Designing a nanobody against an Hpt domain

The target is an Hpt domain-containing protein from a Gammaproteobacteria bacterium, and the sequence used may be just one domain of it.

Target sequence: MTEFSGGDDPILRELLPGYLARREEELKMLDEALKNKDFSTLRTIGHNLFGSGGAYGLIRVSELGRQLEVAAQQADSEEIQSTIQQMREFLSNLSI

Starting nanobody (VHH): EVQLVESGGGLVQAGGSLRLSCVASGIITNEDLMAWYRQPPGNERDWVATIVRTLIKYADSVKGRFTVSRDNAKNTLYLQMNSLEPEDTATYYCWDDKNRIWGQGTLVTVSS

Predicted complex (target, then binder):
Amino acid sequence: MTEFSGGDDPILRELLPGYLARREEELKMLDEALKNKDFSTLRTIGHNLFGSGGAYGLIRVSELGRQLEVAAQQADSEEIQSTIQQMREFLSNLSI
Amino acid sequence: EVQLVESGGGLVQAGGSLRLSCVASGIITNEDLMAWYRQPPGNERDWVATIVRTLIKYADSVKGRFTVSRDNAKNTLYLQMNSLEPEDTATYYCWDDKNRIWGQGTLVTVSS
């Protein structure tokens, strides 16, 4: 659990569209990496999503980034795909 | 491509102070969301603080003891750590959200 909520802060809310655009780029990279079974790239992006989530106060992004990193370390393609879908669903609920 | 290099870590006695620096190889501005993390030996990396514009937030465990600042003219983010405790022992990393890059870390060891 993050020690602050990014969604409640006016500055972070103003920055949200740019933040989400960068996450959408990462989702495309994740889809491509999974198709190519590039687990090293999947692990790296997962680690960065963990950082992005924590830094912005979006604990769910951070949790999914960690989950993705672990699944990539295990080469668990089903868990990777499930995690990507959960991330996509979460981020789509933030964009209005 | 931006790179981040942390420095300023070392061995310090409990109750002491250290200032960490994170120098970016590219231009950073107040619009860049940056953060400090730390990873205690054998543990997961934990969020410490975030800075963007006038917003500065801290993890409860460091609030009142740590201060984040930045000097945009030097492309440098700082972490002033006071009243250090052994539990603050960790490798400290800076994070740049816009560029999606971690620094390589600087080790802080706080002895009892």
């Amino acid at each position: 659990m993050t020690e602050f909520s990014g969604g409640d802060d006016p500055i972070l809310r103003e920055l949200l569209p740019g933040y989400l655009a960068r996450r959408e780029e990462e989702l495309k990279m994740l889809d491509e990496a999974l198709k190519n079974k590039d687990f090293s790239t999947l692990r790296t992006i997962g680690h960065n999503l963990f950082g992005s989530g924590g830094a912005y106060g979006l604990i769910r992004v951070s949790e999914l980034g960690r989950q993705l990193e672990v699944a990539a370390q295990q080469a668990d393609s089903e868990e990777i795909q499930s995690t990507i879908q959960q991330m996509r669903e979460f981020l789509s609920n933030l964009s209005i | 491509e931006v790179q981040l290099v942390e420095s300023g870590g070392g061995l310090v006695q409990a109750g002491g102070s250290l200032r960490l620096s994170c120098v970016a190889s590219g231009i950073i501005t107040n619009e860049d969301l940056m953060a400090w993390y730390r990873q205690p030996p054998g543990n997961e990396r934990d969020w410490v603080a975030t800075i963007v514009r006038t917003l500065i937030k801290y993890a409860d465990s460091v609030k009142g003891r740590f201060t984040v600042s930045r000097d945009n003219a030097k492309n440098t983010l700082y972490l002033q750590m006071n009243s250090l405790e052994p539990e603050d022992t960790a490798t400290y990393y800076c994070w740049d959200d816009k560029n999606r890059i971690w620094g390589q870390g600087t080790l802080v060891t706080v002895s009892s």

The site is mostly helical. Target residues G51, S52, G54 and A55 form a patch of small residues flanked by H47, N48, F50 and Y56. The target also offers a hydrophobic stretch (I11, L12, L15) and a charged cluster (R22, R23, E25, E26). The nanobody meets this surface with both its CDR loops and its framework.

Numbering runs sequentially along each chain and follows no antibody scheme, and all mutations are in the binder. The structures and binding effects are model predictions, so experiments might show something different. Each trial modifies the current lead, initially the starting nanobody, and is compared with it.

Trial 1. L to W at position 33 in CDR1 is paired with R to K at position 100 in CDR3. L33 rests against target A55 and Y56, while R100 forms salt bridges with target E25 and E26. The pair is predicted to weaken binding greatly. No reliable binding arrangement emerges, so the new contacts are unknown. The bulky indole may not fit, or lysine may replace arginine poorly, but this trial cannot separate the two.

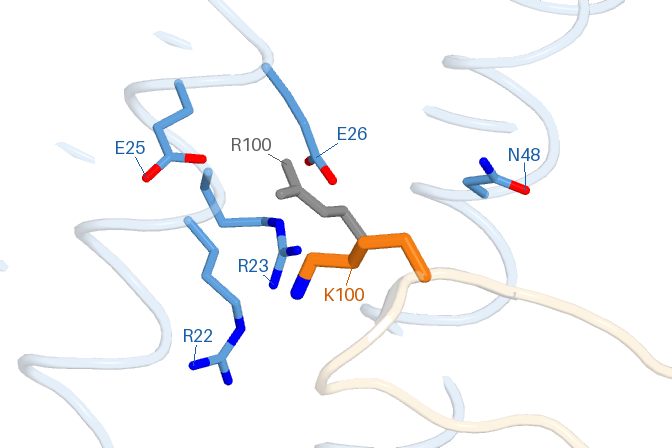
R to K at position 100, overlaid on the earlier pose, with the old side chain gray, the new one orange and target R22, R23, E25, E26 and N48 blue. Dashes in these pictures mark polar contacts in a single prediction; the text goes by what most predictions agree on, which may be fewer bonds.

Trial 2. L to I at position 33 reshapes the side chain lying against target A55 and Y56. The mutation is predicted to strengthen binding, and this variant becomes the current lead. I33 keeps both contacts and adds target L15. Binder W95 and R100 also gain hydrogen bonds to the backbones of target G51 and R22, respectively. Isoleucine is the same size as leucine but branches closer to the backbone, which probably suits this hydrophobic surface better.

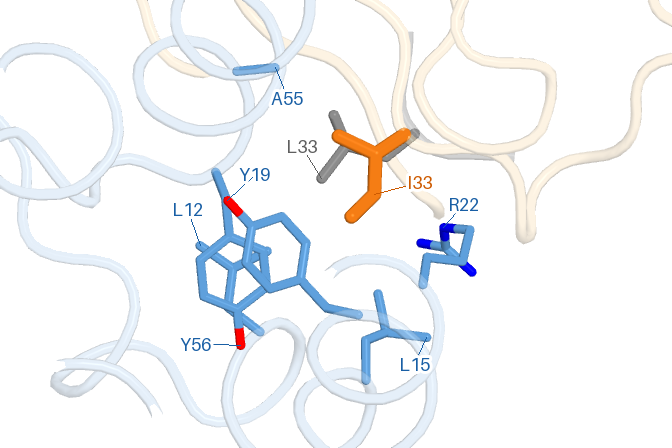
L to I at position 33, among target L12, L15, Y19, A55 and Y56.

Trial 3. R to D at position 100 reverses the charge of a residue that pairs with target E25 and E26 but also lies near the positive target R23. The variant ranks far worse. D100 forms a salt bridge with target R23 while sitting close to the negative target E26, and binder I33, A35 and Y37 lose some packing. The new ion pair apparently fails to make up for these costs.

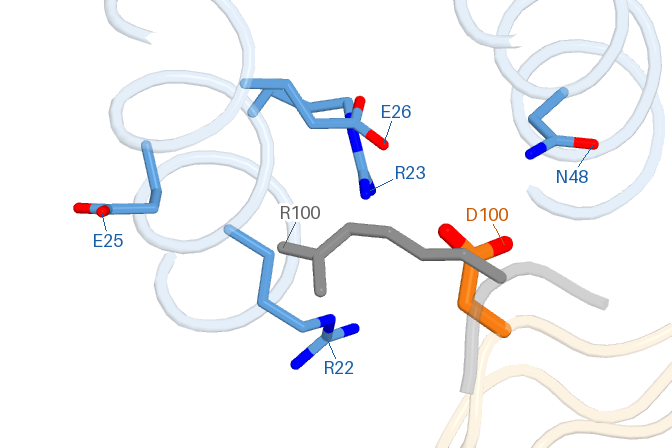
R to D at position 100, beside target R22, R23, E25 and E26.

Trial 4. R to Q at position 100 puts an uncharged amide in place of the partner of target E25 and E26. The mutation is predicted to be neutral, and the lead keeps arginine. Q100 makes only a hydrogen bond from its backbone to target N48. The salt bridges at this position therefore seem dispensable in this design, although the contacts do not show what compensates.

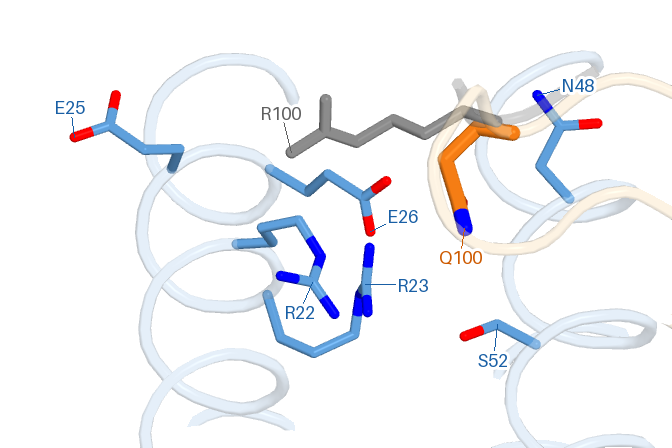
R to Q at position 100, with target R22, E25, E26 and N48.

Trial 5. R to E at position 100 replaces the same salt-bridging arginine with an acid longer than aspartate. This is predicted to diminish binding. E100 pairs with target R23 and, like glutamine, bonds through its backbone to target N48, but it lies near target E26. Since the similarly shaped glutamine is tolerated, negative charge is the likely liability.

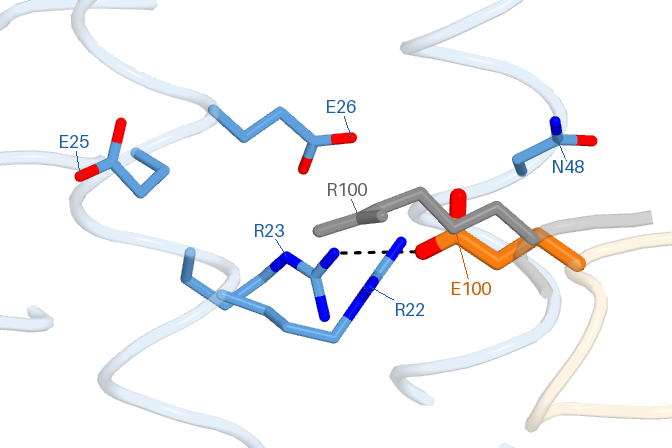
R to E at position 100, near target R23, E25, E26 and N48.

Trial 6. E to F at position 31 in CDR1 accompanies T to M at position 54 in CDR2. The original residues only graze target L15 and I11, respectively. The variant is predicted to bind much worse. Neither new side chain finds a lasting contact, and binder D97 and R100 lose their contacts with target Y19 and R22, respectively. The added hydrophobic bulk seems to gain nothing, though neither mutation can be blamed individually.

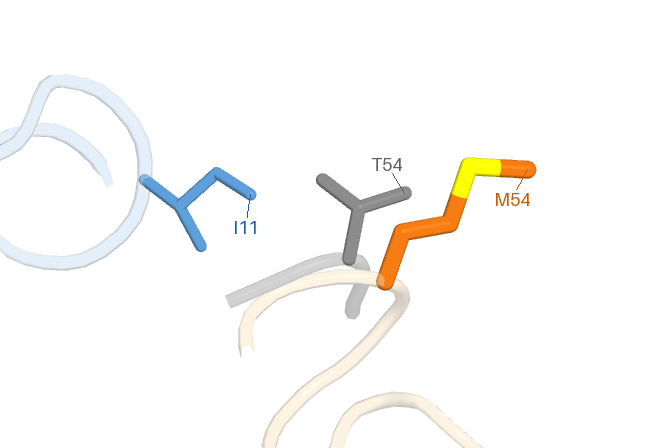
T to M at position 54, with target I11.

Trial 7. A to E at position 59 in CDR2 comes with K to M at position 98 in CDR3. A59 brushes target E3, and K98 brushes target R22. Together the mutations are predicted to boost binding, and both pass into the current lead. E59 has no stable partner on the target, whereas M98 lies against target R22. Replacing a positive charge beside arginine with a flexible nonpolar chain is a plausible benefit, but its effect is not isolated.

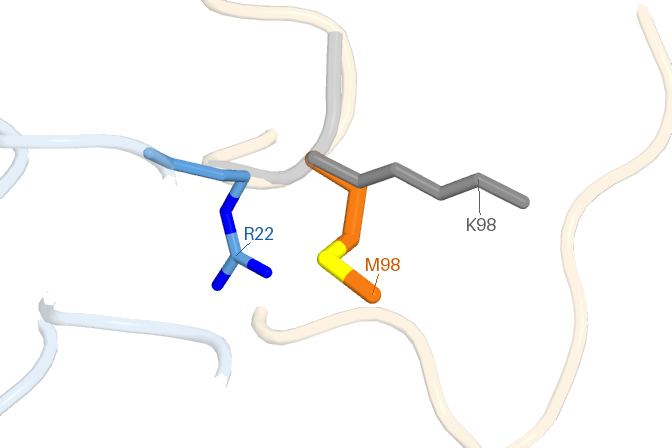
K to M at position 98, with target R22.

Trial 8. L to Q at position 55 alters a CDR2 residue nestled against target D9, I11 and L12. The mutation is predicted to be strongly deleterious. Q55 hydrogen-bonds to target D9 but gives up the other two contacts, and binder V52 loses touch with target L15. A surface hydrogen bond, which competes with water, is probably a poor exchange for hydrophobic packing.

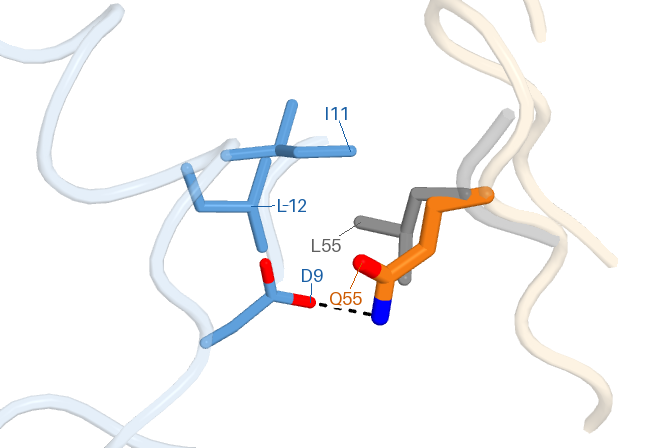
L to Q at position 55, beside target D9, I11 and L12.

Trial 9. D to F at position 97 is combined with R to N at position 100. D97 forms salt bridges with target R22 and R23 and a hydrogen bond with target S52, while R100 pairs with target E25 and E26. The variant ranks far worse and cannot be placed on the target with confidence. Removing both charged partners of the cluster may leave CDR3 unanchored.

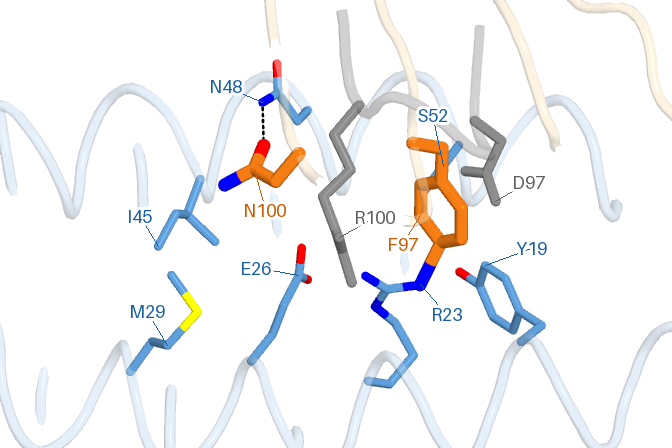
D to F at position 97 and R to N at position 100, with target Y19, R23, E26, N48 and S52.

Trial 10. R to K at position 100, now on its own, keeps the charge of the residue that engages target E25, E26 and the backbone of R22. It is predicted to weaken binding sharply. K100 loses those interactions and merely skims target N48 and S52, while binder D97 loses its salt bridge to target R22. Positive charge alone seems insufficient, perhaps because lysine lacks arginine's flat array of hydrogen-bond donors.

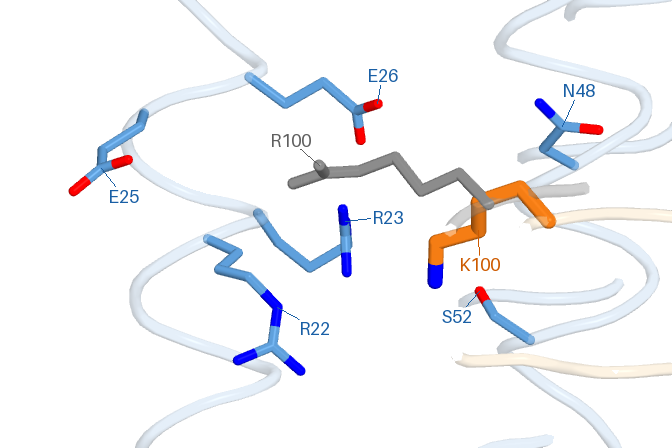
R to K at position 100, among target R22, E25, E26, N48 and S52.

Trial 11. R to N at position 100 substitutes a short amide for the arginine that reaches target R22, E25 and E26. The design is predicted to bind far worse. N100 makes just a hydrogen bond to target E26, and binder R45 comes away from target F50. The contrast with glutamine suggests that length matters, although that trial uses an earlier lead.

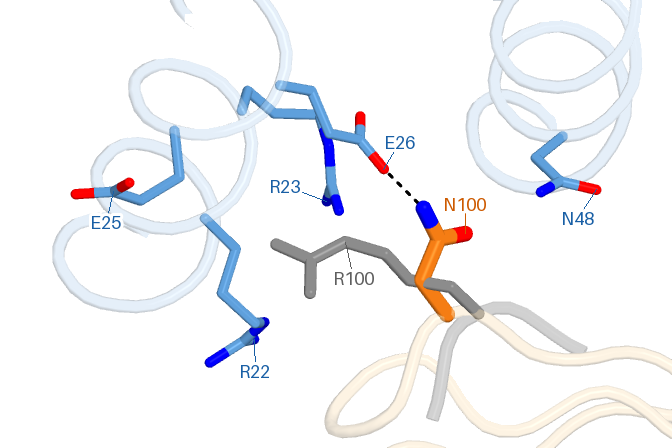
R to N at position 100, near target R22, R23, E25 and E26.

Trial 12. M to Q at position 98 makes the side chain resting on target R22 polar. The variant ranks about the same, so methionine stays. Q98 keeps that contact, and binder D97 regains its packing with target Y19. An uncharged chain of about this length may be all the position needs.

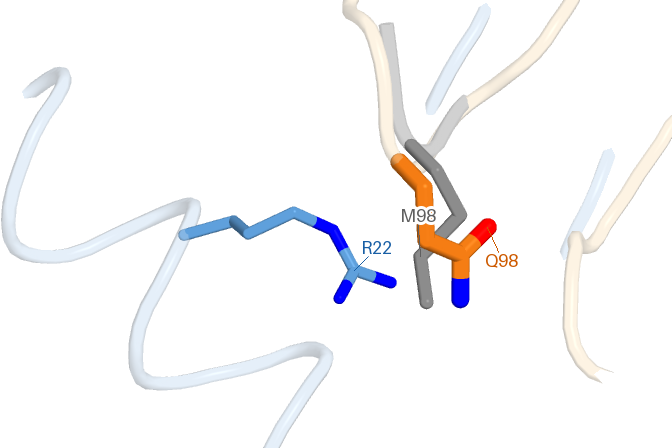
M to Q at position 98, beside target R22.

Trial 13. K to Q at position 57 in CDR2 joins R to H at position 100. K57 makes only glancing contact with target G6 and L12, while R100 engages the charged cluster. The combination is predicted to diminish binding greatly. Q57 remains peripheral, and H100 touches target R22 and hydrogen-bonds to target E26 without forming salt bridges. The contacts change more at position 100, but either mutation could contribute.

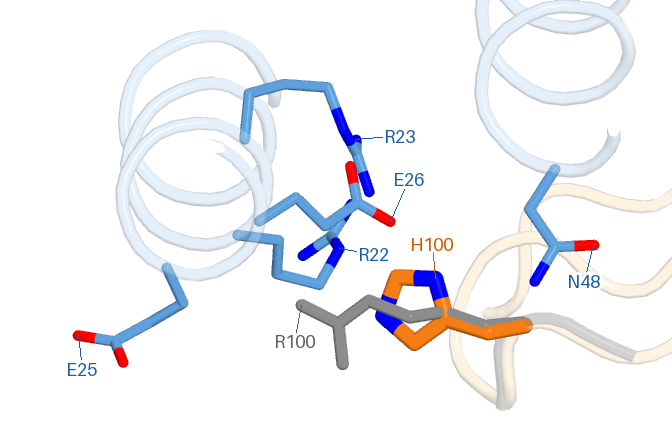
R to H at position 100, with target R22, R23, E25 and E26.

Trial 14. D to R at position 97 reverses the charge of the residue held by target R22, R23 and S52. This is predicted to be highly deleterious, and the modelled complex is too uncertain to read contacts from. A long positive side chain facing two target arginines probably brings both repulsion and crowding.

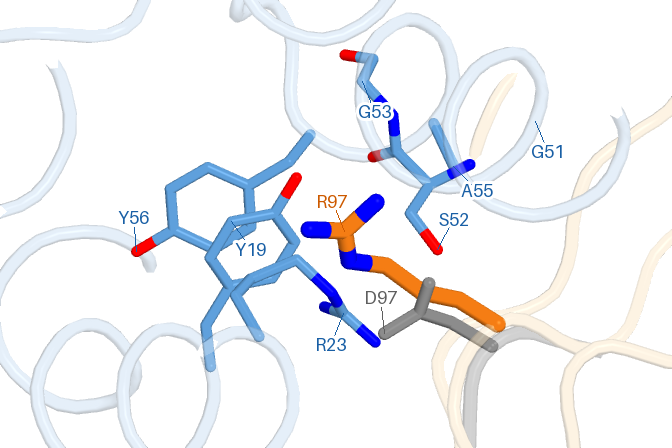
D to R at position 97, overlaid on the earlier pose, with target Y19, R23, S52 and Y56.

Trial 15. I to R at position 33 introduces a charge where isoleucine sits against target L15 and Y56. The variant ranks far worse, with no dependable placement on the target. This nonpolar spot likely has neither room for arginine nor a partner for its charge.

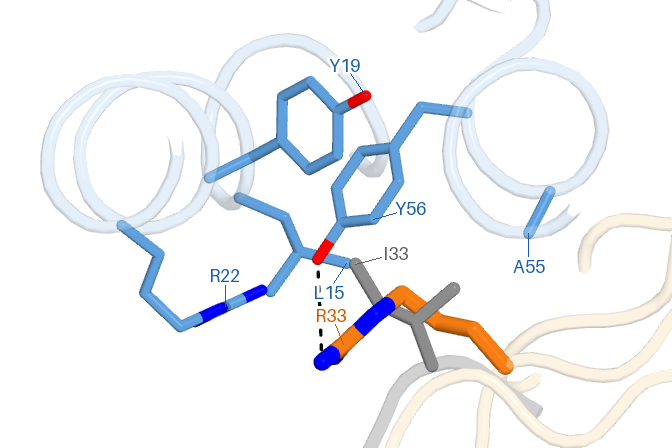
I to R at position 33, among target L15, Y19, R22, A55 and Y56.

Trial 16. T to L at position 54 is made together with D to N at position 97. T54 scarcely reaches target I11, whereas D97 bonds to target R22, R23 and S52. The pair is predicted to weaken binding severely, and the new contacts cannot be assigned. Asparagine keeps aspartate's shape without its charge, so lost salt bridges are a reasonable explanation, though the leucine may also play a part.

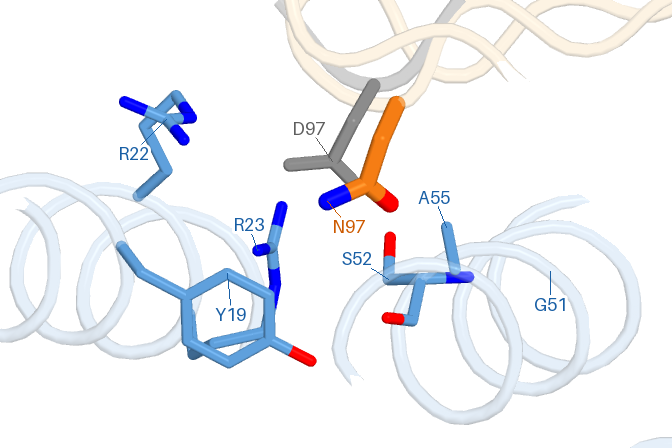
D to N at position 97, overlaid on the earlier pose, with target Y19, R22, R23 and S52.

The best design overall comes from trial 7 and carries L to I at position 33, A to E at position 59 and K to M at position 98. It ranks better than the starting nanobody, and its interface is predicted with confidence.

Final sequence: EVQLVESGGGLVQAGGSLRLSCVASGIITNEDIMAWYRQPPGNERDWVATIVRTLIKYEDSVKGRFTVSRDNAKNTLYLQMNSLEPEDTATYYCWDDMNRIWGQGTLVTVSS

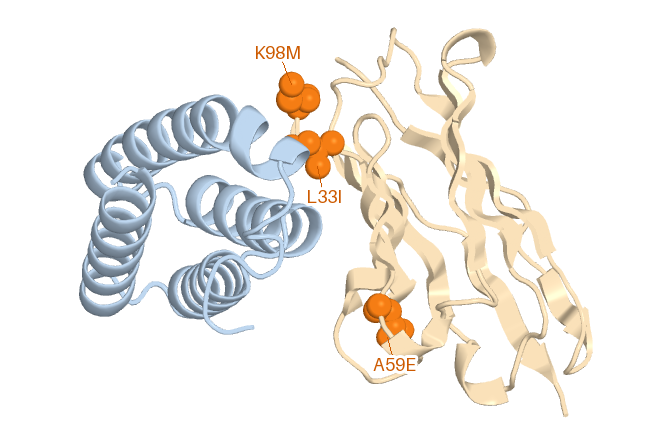
The final complex, with the target pale blue, the binder pale orange and the side chains that differ from the start as orange spheres.

The predictions favor a binder that covers the target's small central residues and matches the chemistry around them. Binder Y37, W47, W95 and W102 lay aromatic rings over the target surface from H47 to G54, while binder E44 and R53 form salt bridges with target R66 and E14. None of these binder positions is mutated here, so their importance is inferred from the modelled structure alone.

At the hydrophobic stretch, the predictions favor medium-sized aliphatic side chains on the binder: isoleucine at 33 and leucine at 55. At the charged cluster, they favor aspartate at binder position 97, facing target R22 and R23, and accept methionine or glutamine at 98. Position 100 does best with arginine, with glutamine comparable in the one design where it is tried. The changes to avoid, by these predictions, are arginine at 33 or 97, glutamine at 55, and an acid, asparagine or even the seemingly conservative lysine at 100.